# Side-chain swaps in a nanobody against CutA

The target was CutA, a divalent-cation tolerance protein from Alphaproteobacteria.

Target sequence: MSDIAIVHATFASSEEAETIGRRMVEERIAACVNLLGPCTSIYRWQGKVETATEHRALFKTTPQLARELADQIAALHGYDLPVIEIWPAAAGDAVAGWIDDSTR

Starting nanobody (VHH) sequence: QWQLVESGGGLVQAGGSLRLSCTASGFISDNYNMGWYRQTAGNEREWVAFIFSRGRILYADSVKGRFTISRDNAKNTVYLQMNSLKPEDTAVYYCAARERGEYYKRHWGQGTPVTVSS

Co-folded model of the target and the binder:
């Protein structure tokens, strides 16, 4: 098992998630992205509890690139306050090696 | 507290060039990611070009090869050199900055209008 990083982000639309997801793989800052489809978000915003449909993506990268990946997603994101999370994780050595190779 | 001040917008003919500038009006460290967005009438603001503190640069596909972003840290200034301008590039251009690792704060300039006539 070797260390990897997962970056999770939510988006206003599937088109945004796919566009940003594809760009991060093309730029070699993510090895892959999983587009998880719609979710219902319930949250407090400016004093009110709101409900919205959002679209989730999981990006897989190295621990060393995770923060830069999060910064790049945030820059391209349509929200002024995007929720972007970094999850430390472990994967089999072959998968971690593929992630390293794909982000070079 | 500091502010972003854009300049360099205006009216230009198709095929022409403009250089936009964005200056931070106080000390801003090398740890800021800075870039440009644009907004056309009736549409949401879209990203155009970014320069990240670690040196990576991104361009939107619609401007790649025509626009160049650059940074002068001594002047706290980011530039957008816009060449081969098209009517489709007509928009209000906004500068933005976000400190590296500050995922939830983005500082905006006031915007500078660019009009490209055919």
């Amino acid at each position: 098992m070797s260390d990897i990083a997962i970056v999770h982000a939510t988006f206003a639309s599937s088109e945004e998630a796919e566009t940003i997801g594809r760009r991060m793989v093309e730029e070699r800052i993510a090895a892959c992205v999983n587009l998880l489809g719609p979710c219902t978000s319930i949250y407090r915003w400016q004093g009110k509890v709101e409900t919205a449909t959002e679209h989730r993506a999981l990006f897989k990268t190295t621990p060393q690139l995770a923060r830069e990946l999060a910064d790049q997603i945030a820059a391209l994101h349509g929200y002024d306050l995007p929720v972007i999370e970094i999850w430390p994780a472990a994967a089999g050595d072959a998968v971690a090696g593929w992630i390293d190779d794909s982000t070079r | 507290q500091w502010q972003l001040v854009e300049s360099g917008g205006g009216l230009v003919q198709a095929g022409g060039s403009l250089r936009l500038s964005c200056t931070a009006s106080g000390f801003i460290s090398d740890n800021y990611n800075m870039g440009w967005y644009r907004q056309t009438a009736g549409n949401e603001r879209e990203w155009v070009a970014f320069i990240f503190s670690r040196g990576r640069i991104l361009y939107a596909d619609s401007v790649k090869g025509r626009f160049t972003i650059s940074r002068d840290n001594a002047k706290n200034t980011v530039y957008l050199q816009m060449n081969s301008l098209k009517p489709e590039d007509t928009a209000v251009y906004y500068c933005a900055a976000r400190e590296r690792g500050e995922y939830y704060k983005r500082h905006w300039g006031q915007g500078t209008p660019v009009t490209v006539s055919s």

The site on CutA comprised helical residues around Arg23 and from Leu65 to Leu76, loop residues Ile29 and His77 to Pro82, and strand residue Ile84. Numbering is sequential along each chain, not by an antibody scheme, and residues belong to the binder unless marked as the target's.

All structures and binding effects were computed, not measured. Each candidate was made from, and compared with, the best design so far, called the template.

## Arg106 to Lys

Swapping Arg106 to Lys in CDR3 gave a looser predicted binder than the template. Arginine had formed a salt bridge with target Asp80 and hydrogen-bonded to the backbone of target Tyr79. Lysine kept the charge but could not be placed reliably, so a need for arginine's broader hydrogen-bonding group was only an inference.

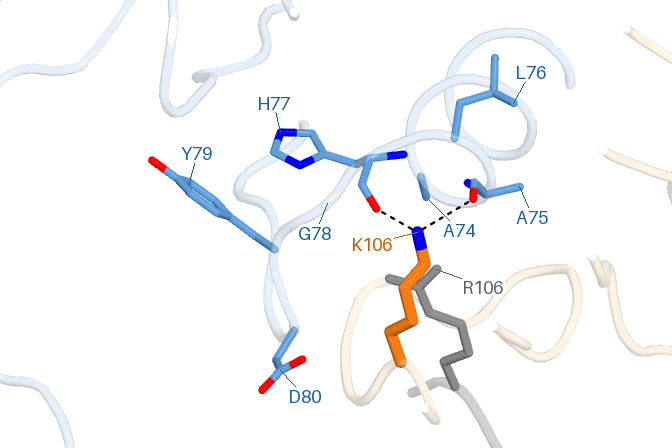
Arg106 to Lys, with the old side chain gray, the new one orange and target residues Ala74 to Asp80 blue. These views use one predicted model apiece and draw its polar contacts as dashes; the text follows the consensus of the predictions, so the two can differ.

## Tyr103 to Gly

The Tyr103 to Gly candidate roughly matched the template in predicted binding. The CDR3 ring had rested on target Ala70, whereas glycine only grazed target Leu81 and Pro82. New contacts between Arg98 and the target loop may have compensated. The template stayed.

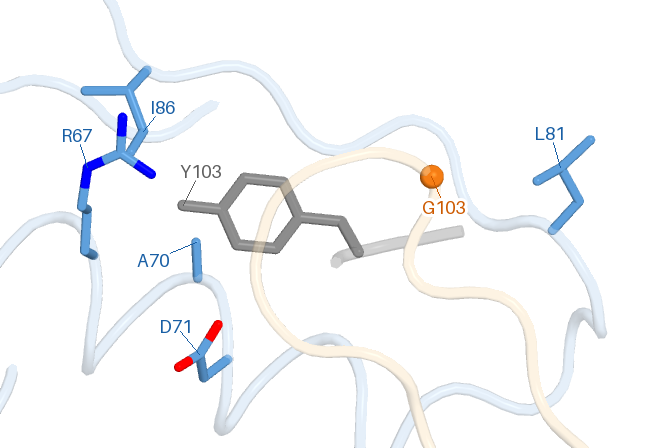
Tyr103 to Gly, with target Arg67, Ala70, Asp71 and Leu81.

## Tyr104 to Leu

Set against the template, Tyr104 to Leu ranked about equally for predicted binding and was not kept. Tyrosine, in CDR3, had leaned on target Leu81, while leucine found no lasting partner. In this template, that contact apparently mattered little.

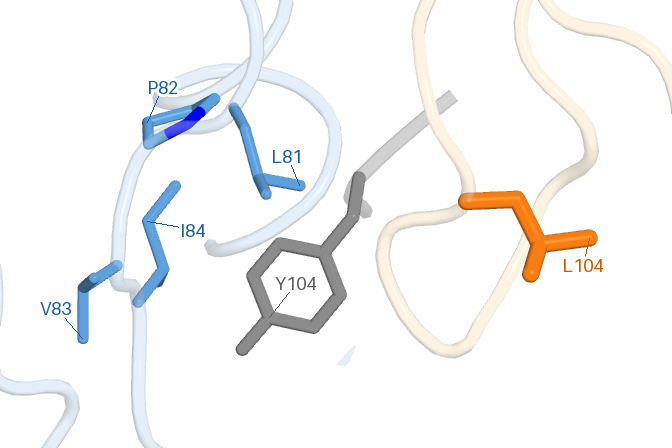
Tyr104 to Leu, with target Leu81 to Ile84.

## Asn33 to Leu

For Asn33 to Leu, the computed verdict was a gain. This CDR1 position went from brushing target Asp71 to packing against it, perhaps filling the space better. Arg98 also gained contacts with target His77, Tyr79 and Pro82, although Gly101 let go of target Asp71 and Tyr103 of target Ala70. This candidate became the template.

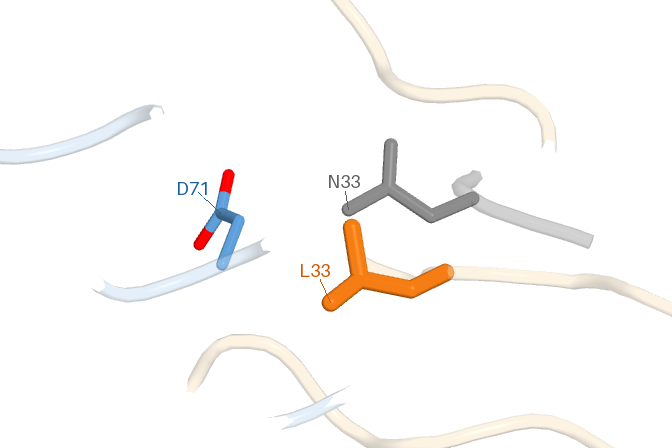
Asn33 to Leu, with target Asp71.

## Leu33 to Asp

After Leu33 to Asp, the complex was expected to form far less readily. A negative charge replaced the hydrocarbon beside target Asp71, making repulsion the likely cause. Phe52 also lost its contact with that aspartate. Leu33 stayed.

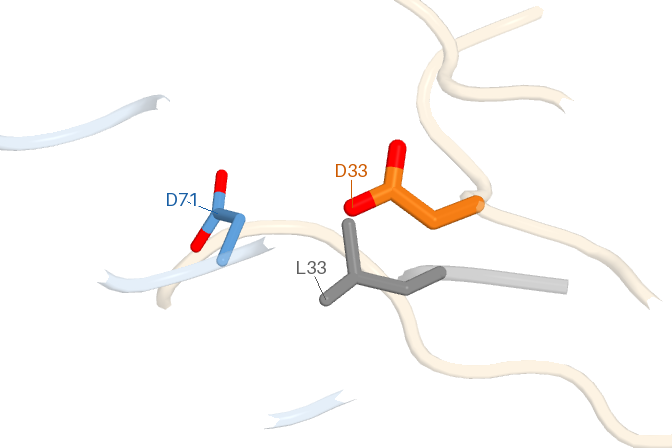
Leu33 to Asp, with target Asp71.

## Arg54 to Ser

The Arg54 to Ser candidate was predicted to bind better and became the template. The long CDR2 arginine had only skimmed target Gln64 and Glu68, whereas serine hydrogen-bonded to that glutamate. A short, well-placed donor seemed more useful than a loosely held opposite charge.

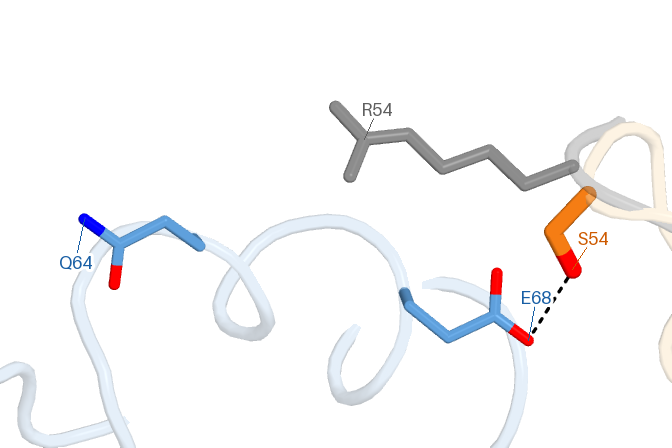
Arg54 to Ser, with target Gln64 and Glu68.

## Gly101 to Asp

Swapping Gly101 to Asp gave about as tight a predicted binder as the template, which was retained. This CDR3 glycine had no steady partner, and aspartate added a salt bridge to target Arg67. The cost of stripping water from the charges may have cancelled their attraction.

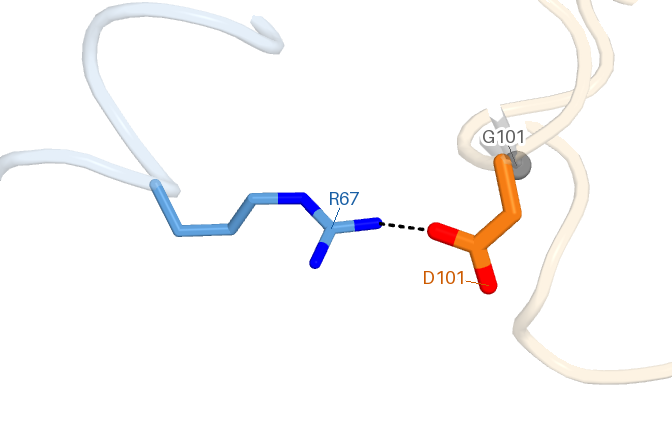
Gly101 to Asp, with target Arg67.

## Tyr104 to Phe

The Tyr104 to Phe candidate underperformed the template in predicted binding. By now Tyr104 lay against target Ala70, Asp71, Ala74, Pro82 and Ile84, and hydrogen-bonded to target Arg67 and Asp71. Phenylalanine preserved the packing but lost the bonds, pointing to the hydroxyl, so tyrosine stayed. The earlier tolerance of leucine had come in a template where tyrosine did much less.

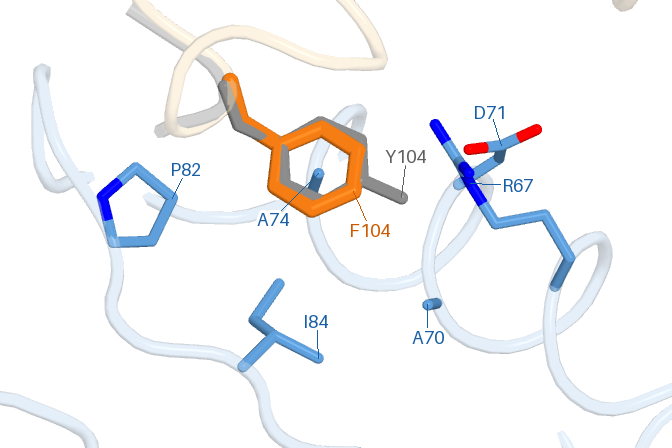
Tyr104 to Phe, with target Arg67, Ala70, Asp71, Ala74, Pro82 and Ile84.

## Arg106 to His

Compared with the template, Arg106 to His ranked far lower for predicted binding. Arg106 had bonded to the backbone of target His77, Gly78 and Asp80 and paired with that aspartate's charge. Histidine, shorter and mostly neutral, merely grazed target Ala75, probably lacking both the reach and the charge to hold the loop.

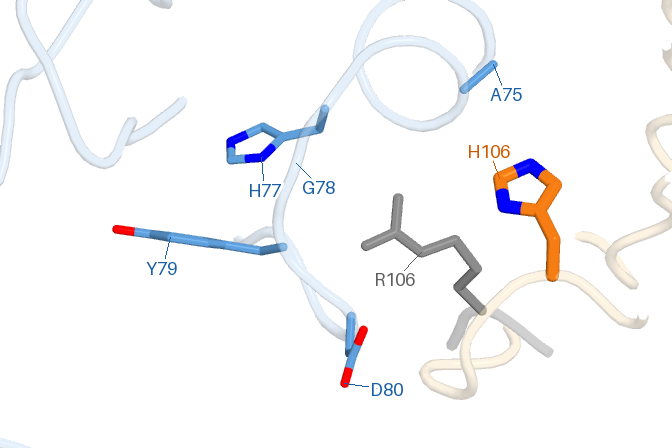
Arg106 to His, with target Ala75 and His77 to Asp80.

## Tyr59 to Trp and Arg98 to Tyr

For Tyr59 to Trp with Arg98 to Tyr, the computed verdict was a large loss. Position 59 in CDR2 kept its backbone hydrogen bond to target Arg23. In CDR3, Arg98 had bonded to the backbone of target Ala74, His77, Tyr79 and Asp80. Tyrosine kept only the first of these bonds and lay against target Ala74 and Ala75. Neither swap was tested alone, so neither could be blamed.

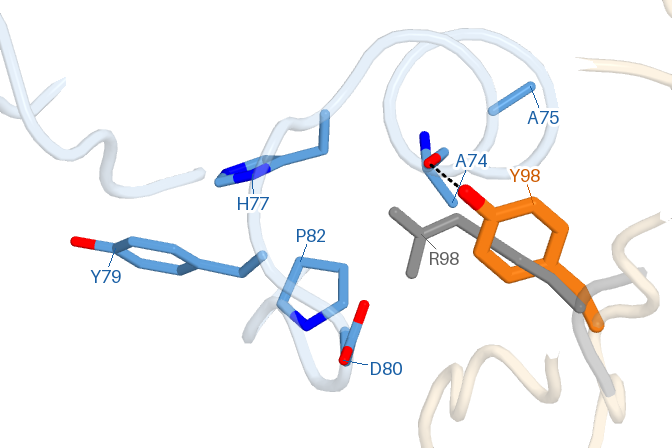
Arg98 to Tyr, with target Ala74, Ala75, His77, Tyr79 and Asp80.

## Arg98 to Leu

After Arg98 to Leu, the complex was expected to form about as readily, and the template stood. Leucine gave up arginine's hydrogen bonds and sat against target Ala74 and Ala75, while Arg106 gained bonds to their backbones. Arg98's network thus appeared replaceable by nonpolar packing and adjustments nearby.

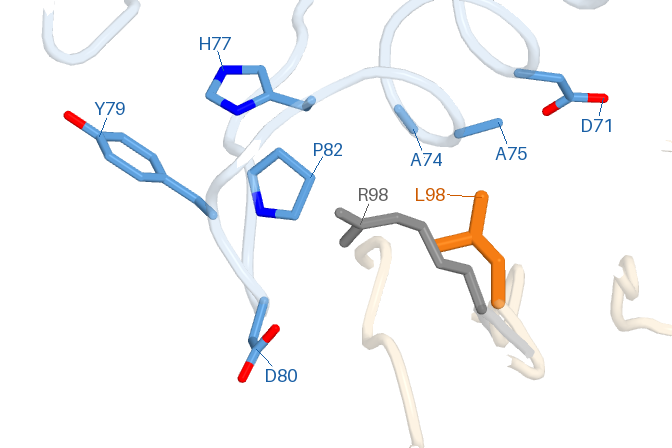
Arg98 to Leu, with target Ala74, Ala75, His77, Tyr79 and Asp80.

## Lys105 to Trp

The Lys105 to Trp candidate was predicted to bind far worse and was dropped. The CDR3 lysine had lain against target Leu81, but tryptophan held no stable contact. The binder shifted, separating Leu33 from target Asp71 and breaking the bond from framework Tyr37 to target Ala75. The bulky ring possibly did not fit the original pose.

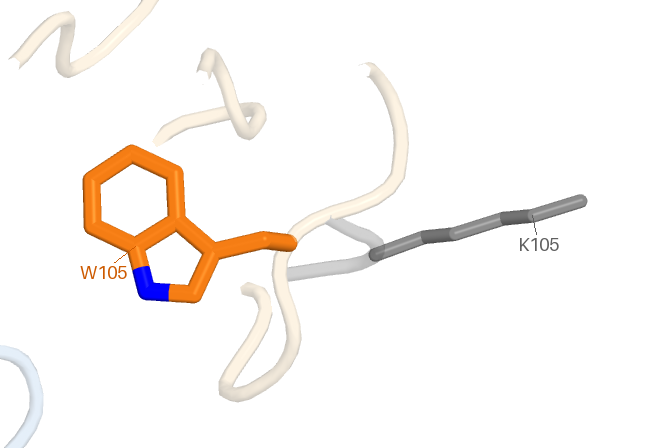
Lys105 to Trp, with the old binder laid onto the new pose and no target residue close enough to draw.

## Phe52 to Arg

Swapping Phe52 to Arg in CDR2 gave a far looser predicted binder than the template. Phenylalanine had covered target Asp71, Gln72 and Ala75. No dependable pose emerged for arginine, but the result suggested that this helix face suited a flat, nonpolar ring despite its acidic residue.

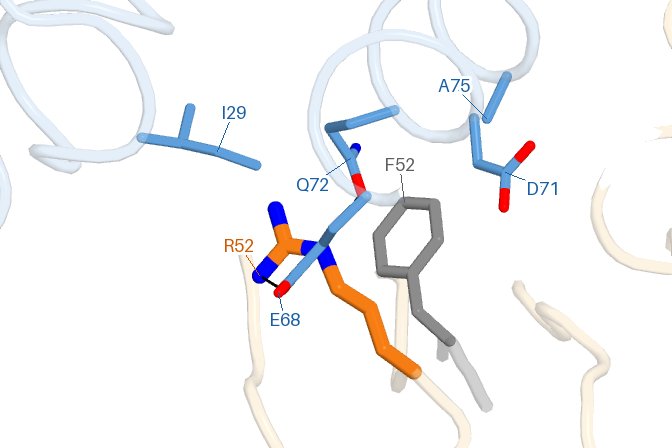
Phe52 to Arg, with target Ile29, Glu68, Asp71, Gln72 and Ala75.

## Leu33 to Ser and Arg106 to Lys

The candidate combining Leu33 to Ser and Arg106 to Lys fell far short of the template in predicted binding. Serine lost the packing on target Asp71. Lysine lost the loop hydrogen bonds and salt bridge, only brushing target Ala74, Ala75 and His77. Lysine alone had hurt an earlier template, but each swap's share here was unresolved.

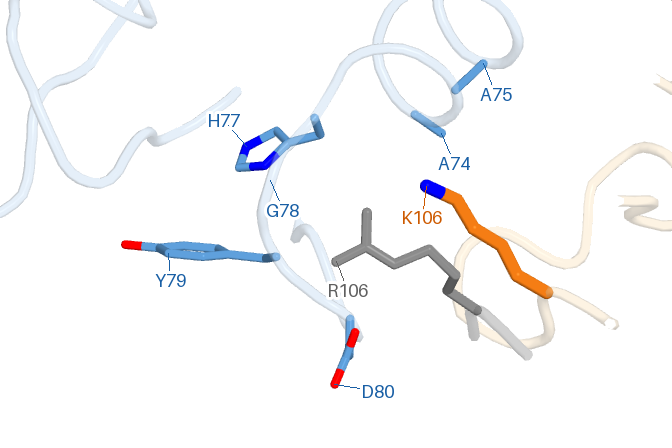
Arg106 to Lys, with target Ala74, Ala75 and His77 to Asp80.

## Ile28 to Thr and Arg98 to Ile

Against the template, Ile28 to Thr with Arg98 to Ile ranked higher for predicted binding, and both were carried forward. Position 28 in CDR1 had no steady target contact before or after. Ile98 traded arginine's hydrogen bonds for nonpolar contact with target Ala75. Meanwhile Tyr103 reached target Leu81, Arg106 bonded to the backbone of target Tyr79, and framework Trp108 bonded to target Asp80. These neighbours may have gripped the loop better, but neither swap could be credited alone.

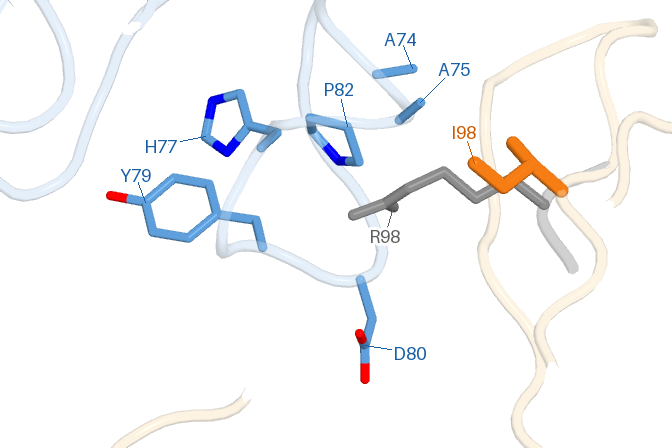
Arg98 to Ile, with target Ala74, Ala75, His77, Tyr79 and Asp80.

## Arg100 to Gln

For Arg100 to Gln, the computed verdict was a large loss. This CDR3 arginine had formed a salt bridge with target Asp71 and, despite their like charges, lain against target Arg67, bonding to it through its own backbone. Glutamine offered only a hydrogen bond to target Asp71, and Tyr104 lost its bond to target Arg67. A neutral amide seemed unable to sustain this network.

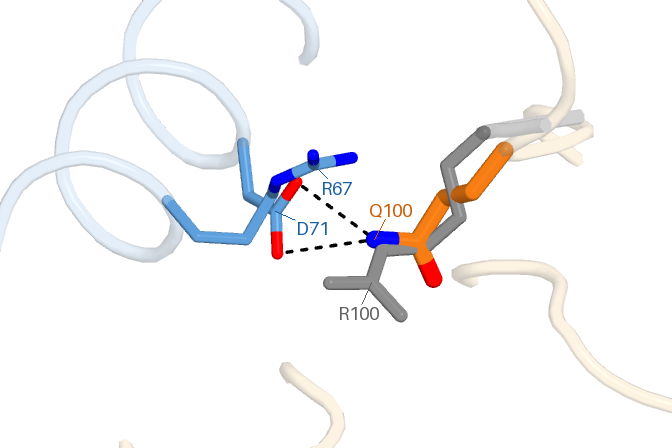
Arg100 to Gln, with target Arg67 and Asp71.

## Gly101 to Asp in the Thr28 and Ile98 template

With Gly101 to Asp in this template, the complex was expected to form about as readily. Glycine had scarcely reached target Arg67, and this time aspartate made no lasting contact. The swap appeared neutral with or without a salt bridge, and glycine stayed.

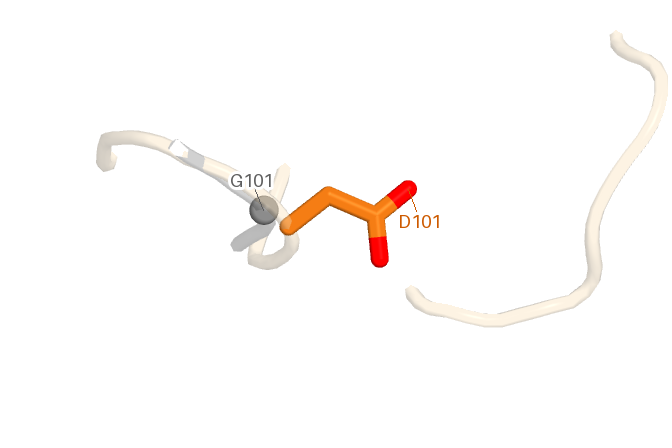
Gly101 to Asp, with no target residue close enough to draw.

## Arg100 to Asp

The Arg100 to Asp candidate was predicted to bind far worse and was set aside. Reversing the charge created a salt bridge with target Arg67 but replaced the one with target Asp71 by a like-charge encounter. Tyr104 again lost its bond to target Arg67. Together with the glutamine result, this suggested that pairing with the target's aspartate mattered more.

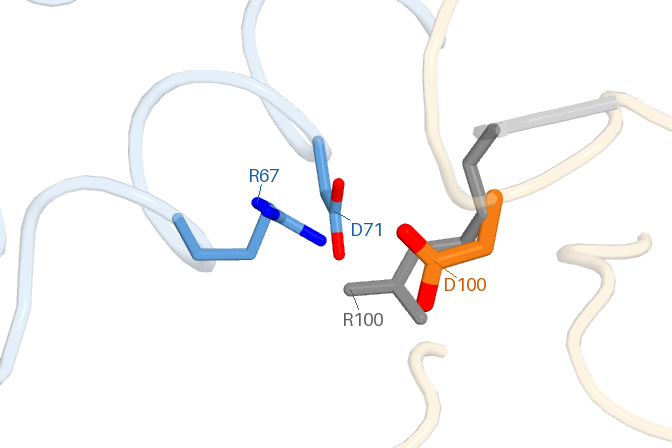
Arg100 to Asp, with target Arg67 and Asp71.

## Phe50 to Glu

Swapping Phe50 to Glu in CDR2 gave about as tight a predicted binder as the template, which was retained. Both side chains rested on target Ala75, so glutamate's methylene groups perhaps sufficed. New bonds from Arg106 to the backbone of target Ala74 and Ala75 may have offset contacts lost with target Ile29 and Leu76.

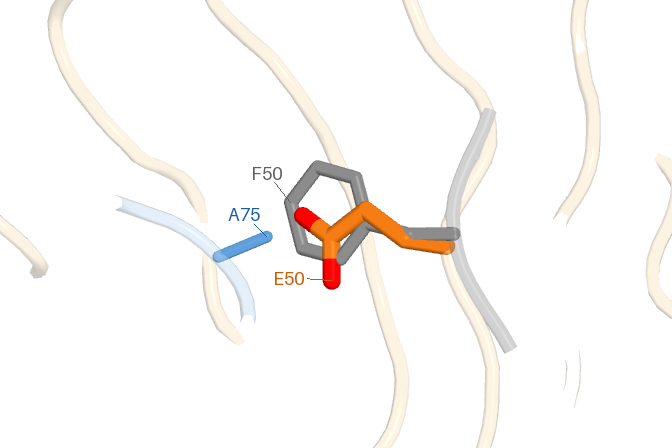
Phe50 to Glu, with target Ala75.

## The resulting design

The best design overall carried Ile28 to Thr, Asn33 to Leu, Arg54 to Ser and Arg98 to Ile. It ranked far above the start for predicted binding, and its interface was modelled with confidence.

Final sequence: QWQLVESGGGLVQAGGSLRLSCTASGFTSDNYLMGWYRQTAGNEREWVAFIFSSGRILYADSVKGRFTISRDNAKNTVYLQMNSLKPEDTAVYYCAAIERGEYYKRHWGQGTPVTVSS

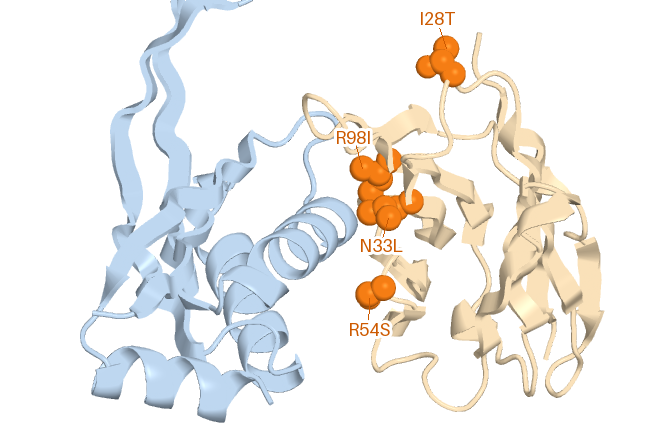
The whole final complex, with the target pale blue, the binder pale orange and side chains that differ from the start as orange spheres.

## What CutA wanted from a binder

Along the target helix, the predictions favored surrounding target Asp71 with nonpolar Leu33, aromatic Phe52, positive Arg100 and Tyr104, whose hydroxyl appeared to matter once it was engaged. Beside target Glu68, they preferred a small hydrogen-bonding serine to arginine at position 54.

At the target loop, they favored Arg106, which combined bonds to the backbone with a salt bridge to target Asp80, and Lys105 against target Leu81. Position 98 accepted an aliphatic side chain against target Ala75, with isoleucine ranking best when accompanied by Thr28. Positions 50, 101 and 103 tolerated the swaps tried. Framework Tyr37, Trp47, Asp61 and Trp108 also contacted the target but were never varied.

The predictions argued against aspartate at 33 or 100, glutamine at 100, arginine at 52, phenylalanine at 104, tryptophan at 105, and lysine or histidine at 106. Overall, they favored side chains whose shape and reach suited the site, since a complementary charge alone was often not enough.